Engineer: The target is an S-protein homolog from the Phaseoleae legumes. Its site combines exposed strands with a short helix and neighboring loops, and the binder is an 88-residue minibinder.

Target sequence: MRKTTCRSIHHVSLLFLLTMCLLINADCSESSSLNRSAIPSNYHLSSNDTNINILFLSIASGMSPNDPPVFFFYNYGETRIYLHPGKPFTKLANFDRKVILMYWDVLCVIFYAYDPTMEGGHQKIYWLVKPDGVFHSWDNNNWEKRKTWNNQACN

Starting binder: MSEPDIIIYRKKDGKRYSIDIYLIETPEGEKYLILVYRLEKKEDGKEEKVLEKEYTFPKDAFNEALEKVNKENGPNFKLNQIIERLLK

Predicted structure:
Amino acid sequence: MRKTTCRSIHHVSLLFLLTMCLLINADCSESSSLNRSAIPSNYHLSSNDTNINILFLSIASGMSPNDPPVFFFYNYGETRIYLHPGKPFTKLANFDRKVILMYWDVLCVIFYAYDPTMEGGHQKIYWLVKPDGVFHSWDNNNWEKRKTWNNQACN
Amino acid sequence: MSEPDIIIYRKKDGKRYSIDIYLIETPEGEKYLILVYRLEKKEDGKEEKVLEKEYTFPKDAFNEALEKVNKENGPNFKLNQIIERLLK
């Protein structure tokens, strides 16, 4: 089977080439804008439909397994999301502001998991939650403390 | 089907599209389901979604591919770069 641009592809057949490519190549703006548990039913060279920017968000626990559990509500959601050491919360997201309300034992914190005015166009945003605060990174390696835990109501 | 986790709208060649992404639970684990719809306006002014493409990838495989795209292309990435890598 198949990969075609600088390399080639499969069978897939799915769908294509010269006449199919001609039908697809009518759009000049397409250039800005060409595991598999499933095989797409109309597989072909162009993935240009998904040539879009998207966020990757990661919120990880730096707590000890013996510490009280951390949980949070994502972006005004009503579901408690528990954050366990070794199992980061990861999510693809759009570029709207994302608010986190987070609780640790009797403490809490509110922060923006994504704030379009603060992230400088970065598409990967990492948070690390530790006993001494909430840390931010763009590369999951260099960290800056952005918030500390509150012992009063989070508003 | 629940509401998508992400909807991203796009115009291309005078037509509107939505890319709807779900994080779904399956017996095999968490997966991203990515649906590409073309949006058609009906006579009554309502929009109808016409499915053009569907992709499903295990979440861990997607995240691994994202890390590799980041190493190859720097801090910015496009969804299609990850999809293309997973399809080869």

How do they meet?

Analyst: The structures and binding outcomes here all come from computation, with nothing measured. Binder Ile6, Ile8, Phe62, Leu66, Phe77 and Leu79 cover a hydrophobic patch formed by target Ile52, Ile54, Phe56 and Leu92. Around it, binder Asp5 pairs with target Lys91, and binder Lys53 with target Asp49. Mutations always refer to the binder, and each design builds on the best so far, the template.

Engineer: What does F62S+N76Y do?

Analyst: It underperforms the start by a wide margin in silico. In the template, binder Phe62 rests on target Leu92, while binder Asn76 only grazes target Gly121 and Gln123. The variant cannot be placed reliably. Losing the aromatic cover is a plausible cause, but the two mutations are not separated.

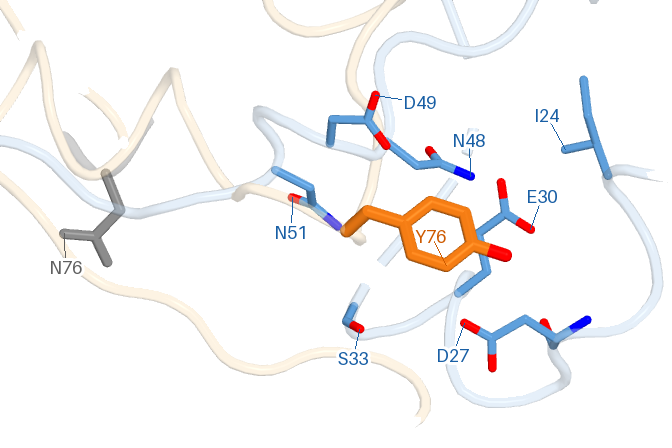
N76Y with target residues including Asn48, Asp49 and Asn51; the old side chain is gray, the new one orange and the target blue. Dashes in these pictures mark polar contacts in a single prediction; the text goes by what most predictions agree on, which may be fewer bonds.

Engineer: And N80D?

Analyst: In silico it underperforms badly, with no dependable pose. Binder Asn80 lies against target Thr50 and Asn51 and shares a backbone hydrogen bond with that threonine. Aspartate could keep the bond, so the trouble may be negative charge near target Asp49.

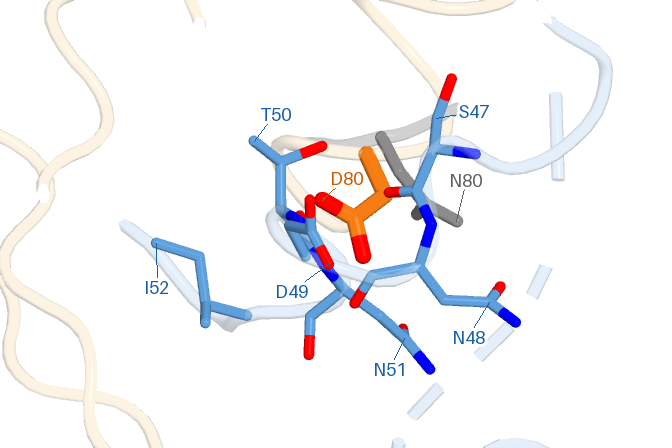
N80D beside the target stretch from Ser47 to Ile52.

Engineer: How does K53M+Y55M fare?

Analyst: It also underperforms heavily in silico, and its placement is uncertain. Methionine cannot form the salt bridge from binder Lys53 to target Asp49. That loss may matter, although binder Tyr55, which brushes target Ser47 and Thr50, could also support the fold from the fourth strand.

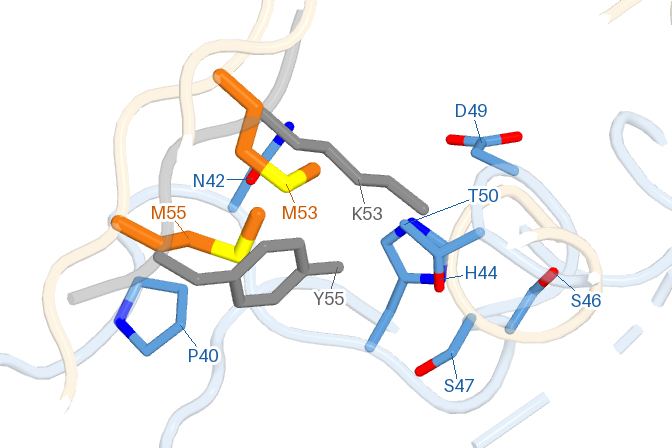
K53M+Y55M with target Ser46, Ser47, Asp49 and Thr50.

Engineer: What about P75Y+L79Q?

Analyst: The design strongly underperforms in silico. Binder Leu79, in the second helix, sits against target Thr50 and Ile52, whereas binder Pro75 hardly reaches target Lys124. No trustworthy pose emerges. A polar glutamine probably suits that hydrophobic spot poorly, though replacing proline could also disturb the loop.

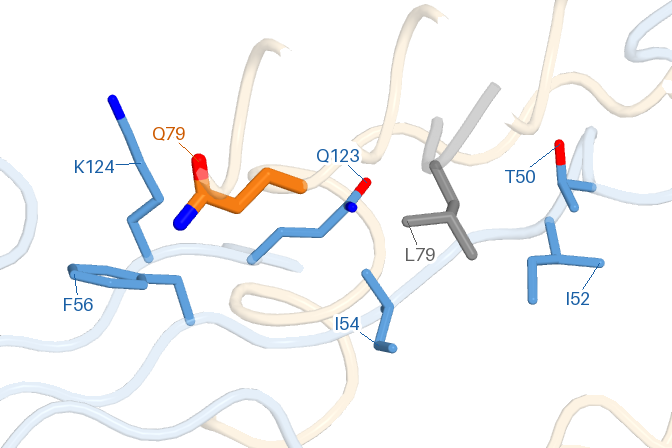
L79Q with target Thr50, Ile52, Ile54 and Phe56.

Engineer: What comes of I19Y+L23D?

Analyst: It outperforms the start in silico and becomes the template. Both positions are on the second strand, and the binder docks differently. Binder Leu23 has no stable contact, but aspartate there forms a salt bridge with target Lys91. Binder Tyr19 keeps isoleucine's contact with target Ile52 and loses target Thr50. The charge pair may explain the gain, but this design alone cannot assign credit.

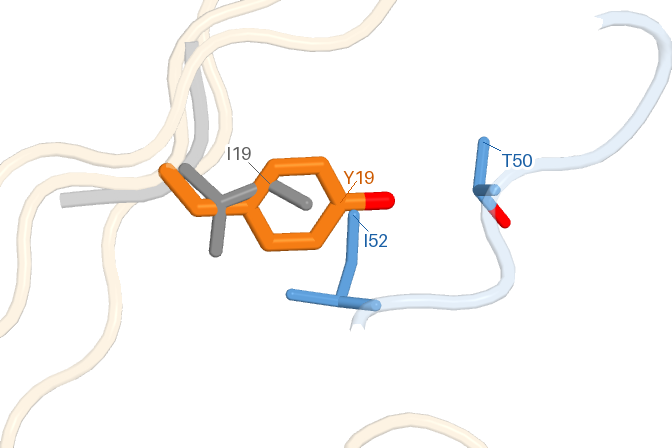
I19Y beside target Thr50 and Ile52.

Engineer: What happens with N76D?

Analyst: It matches the template in silico and is not kept. Binder Asn76 now leans on target Gln123, while aspartate only skims that residue and target Gly121. This loop contact seems to contribute little.

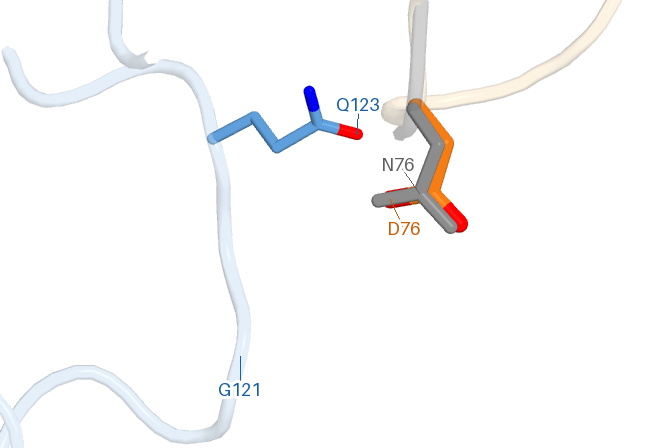
N76D near target Gly121 and Gln123.

Engineer: And L35F+N70H?

Analyst: Performance in silico is about level, so the template stays. Binder His70, like asparagine, touches and hydrogen-bonds to target Lys124. Neither side chain at binder position 35 engages the target steadily. The pose shifts, trading some contacts elsewhere for others.

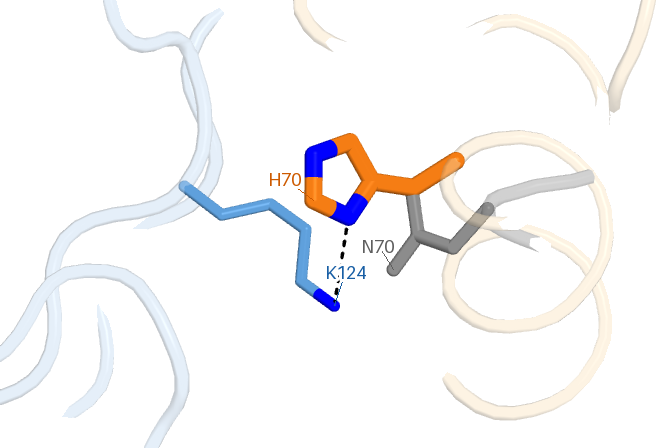
N70H beside target Lys124.

Engineer: What does the reversal Y19I do?

Analyst: It roughly ties in silico, and the template retains tyrosine. Binder Tyr19 touches target Ile52, while isoleucine, in a different pose, has no lasting contact. Since this design is simply the start with L23D, the aspartate appears to carry the earlier gain.

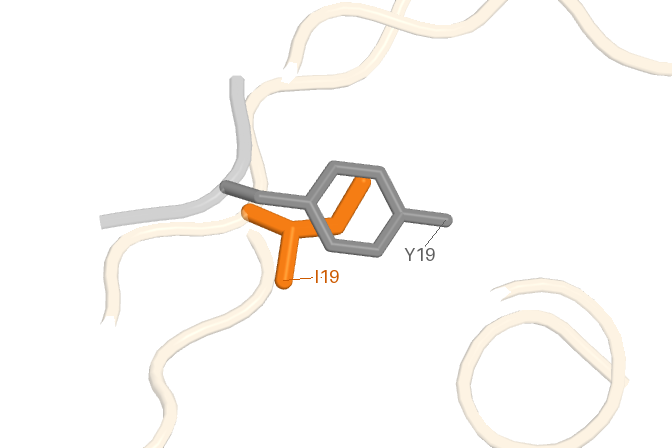
Y19I, with no target residue close enough to be drawn.

Engineer: How about R10T+D23W?

Analyst: That pair underperforms in silico. Binder Arg10 hydrogen-bonds to the backbone of target Asn51 and lies along target Ile52, whereas the shorter threonine scarcely reaches target Thr50. Binder Trp23 gives up the salt bridge to target Lys91 for a glancing contact. Either loss could be responsible.

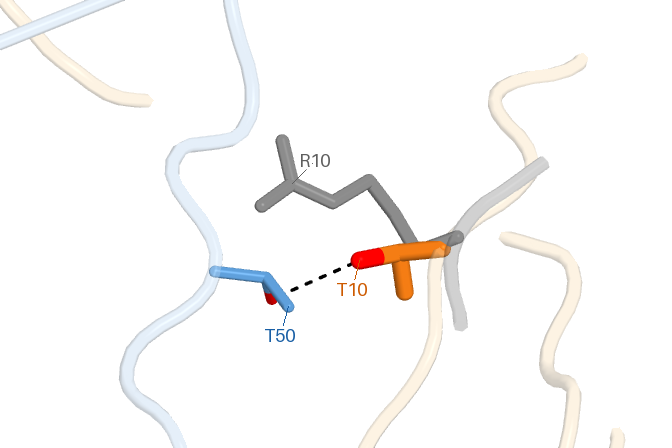
R10T near target Thr50.

Engineer: What does N70S give?

Analyst: It outperforms the template in silico and is carried forward. Binder Ser70, in the first helix, keeps asparagine's hydrogen bond and packing with target Lys124. As the pose shifts, binder Glu67 gains a salt bridge to that lysine and binder Ile6 and Ile21 reach target Leu92, though a few other contacts lapse. Histidine keeps the same bond without a gain, so serine's small size may be what helps.

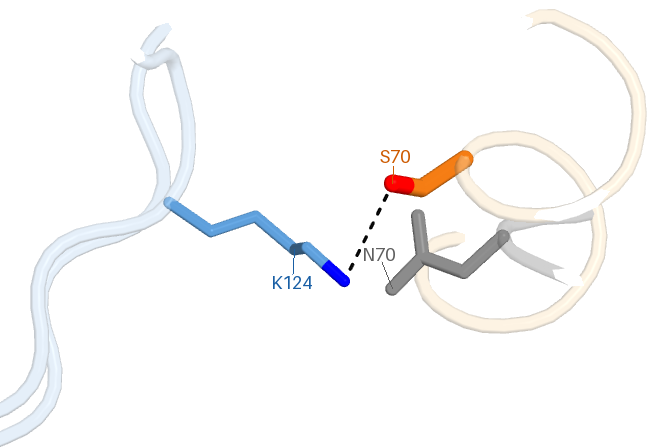
N70S beside target Lys124.

Engineer: And R10E+N76K?

Analyst: In silico it underperforms severely. In this template binder Arg10 forms a salt bridge with target Asp49. Glutamate still touches target Ile52 but loses that pairing. Binder position 76 stays marginal with either residue. Charge reversal near the aspartate is the likelier cause, although the lysine cannot be excluded.

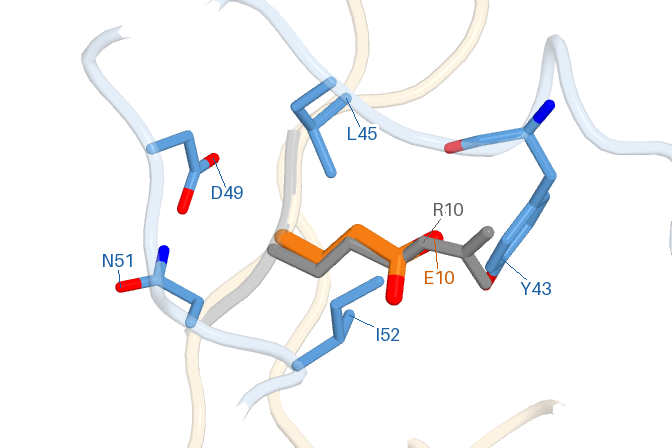
R10E with target Asp49, Asn51 and Ile52.

Engineer: How does I6N+Y19I compare?

Analyst: This design outperforms in silico and takes over as the template. Binder Ile6 covers target Ile54, Leu92 and Ala93, while asparagine instead makes a backbone hydrogen bond to target Asn94. Binder Ile19 touches target Thr50 as well as Ile52.

The first strand's contacts rearrange too. Binder Asp5 gains a hydrogen bond to target Tyr74 and a salt bridge to target Lys98, while binder Ile8 leaves target Ile52 and Ile54. The new polar contacts may outweigh the lost packing. Y19I is neutral on an earlier template, which points toward I6N without isolating it.

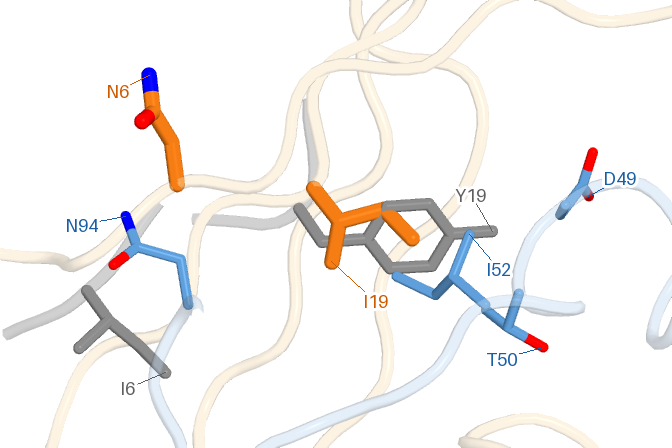
I6N+Y19I with target Asp49, Thr50, Ile52 and Asn94.

Engineer: What about K53R+L66Y?

Analyst: It underperforms the template in silico. Binder Arg53 turns lysine's faint contact with target Asp49 into a salt bridge. Binder Tyr66 keeps leucine's packing on target Phe56 and Lys124 and adds hydrogen bonds to the backbone of target Ile54 and Gln123. Those gains do not explain the result. Binder Phe77 loses contact with target Ile54 and Lys124, so the larger tyrosine may displace a useful neighbor.

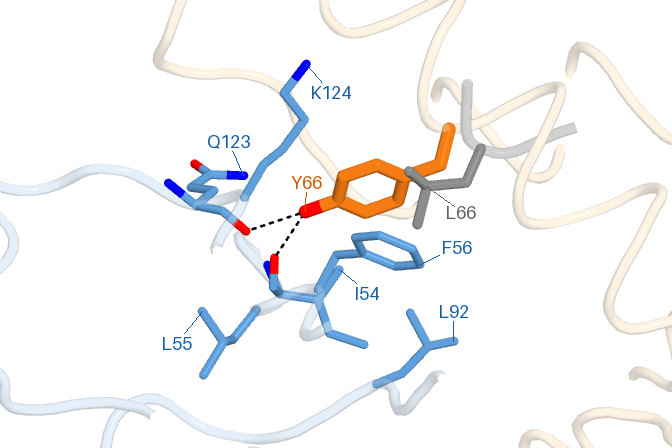
L66Y among target Ile54, Phe56, Leu92, Gln123 and Lys124.

Engineer: And P75S+I83H?

Analyst: In silico, this one underperforms as well. Binder Ile83 rests on target Thr50, which histidine only grazes. Binder position 75 remains peripheral. Poorer packing from the second helix or a looser loop without proline could account for it.

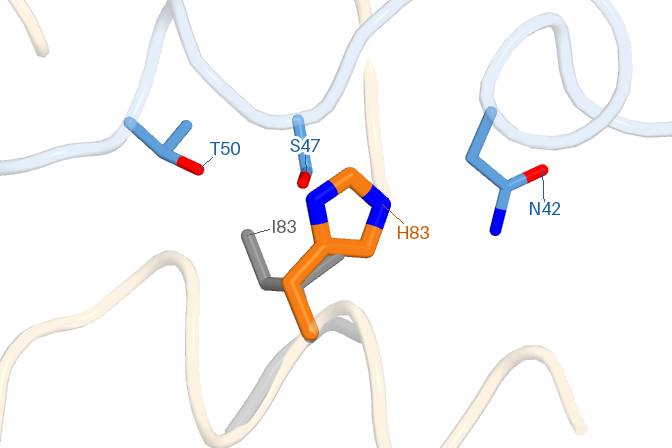
I83H with target Asn42, Ser47 and Thr50.

Engineer: What does E67W do?

Analyst: It comes out about even in silico and is not adopted. Binder Glu67 has a salt bridge to target Lys124 and a hydrogen bond to target Tyr126, and tryptophan holds neither. The contacts do not explain this tolerance, though exposed polar pairs often add little because water competes for them.

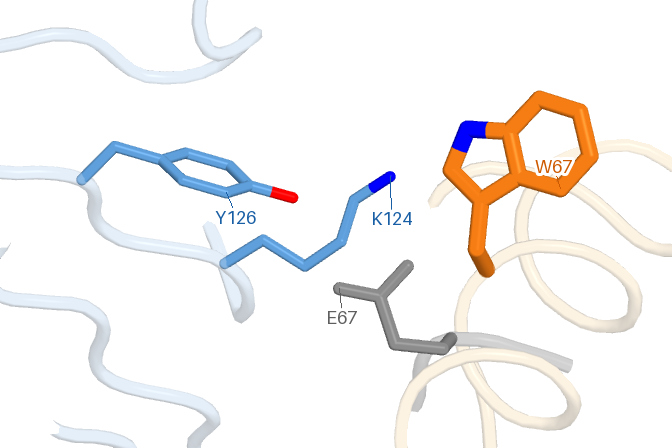
E67W with target Lys124 and Tyr126.

Engineer: How does I7H+F77S fare?

Analyst: It underperforms sharply in silico and adopts a different pose. Binder Phe77 lies across target Ile54, Gln123 and Lys124, while serine makes no steady contact. Binder His7 retains isoleucine's packing on target Ile52 and Ile54, loses target Asn94 and hydrogen-bonds to the backbone of target Asn53. The missing ring is the likelier cause, but a polar histidine on that patch may contribute.

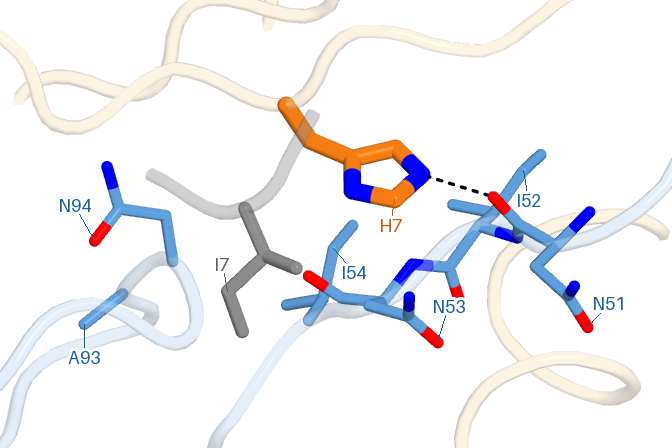
I7H with target Ile52, Asn53, Ile54 and Asn94.

Engineer: Which design is best overall?

Analyst: The one carrying I6N+L23D+N70S, with position 19 back at isoleucine. It far outperforms the start in silico, and its interface is predicted with confidence.

Final binder: MSEPDNIIYRKKDGKRYSIDIYDIETPEGEKYLILVYRLEKKEDGKEEKVLEKEYTFPKDAFNEALEKVSKENGPNFKLNQIIERLLK

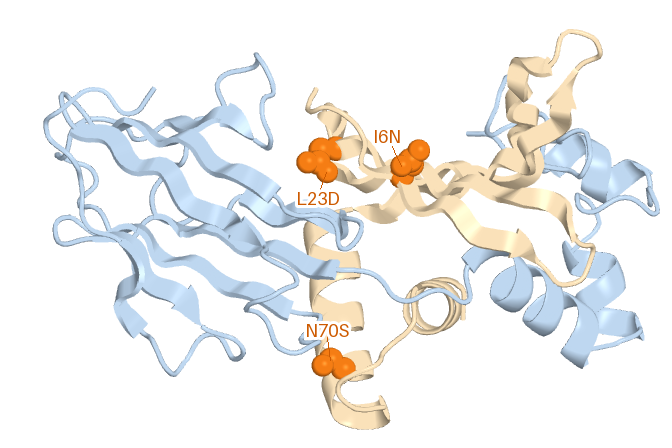
The final complex, with the target pale blue, the binder pale orange and the side chains of I6N+L23D+N70S as orange spheres.

Engineer: So what does this target want from a binder?

Analyst: The predictions favor nonpolar cover over target Thr50, Ile52, Ile54, Phe56 and Leu92. On the binder, that comes from aromatic Phe62 and Phe77 and aliphatic Ile7, Leu66, Leu79 and Ile83. Every design that puts a more polar residue at one of these positions underperforms, although each carries a second mutation.

Around that center, they favor complementary charges and compact polar groups. Binder Asp23 faces target Lys91, binder Asp5 faces target Lys98, and a small hydrogen-bonding serine at binder position 70 meets target Lys124. Asparagine at binder position 6 fits the rearranged first strand, and neutral asparagine is preferred to aspartate at position 80.

They disfavor new acidic residues near target Asp49, most clearly at binder position 80 and probably at 10. They also caution against adding bulk beside binder Phe77, where extra hydrogen bonds may come at the expense of existing packing.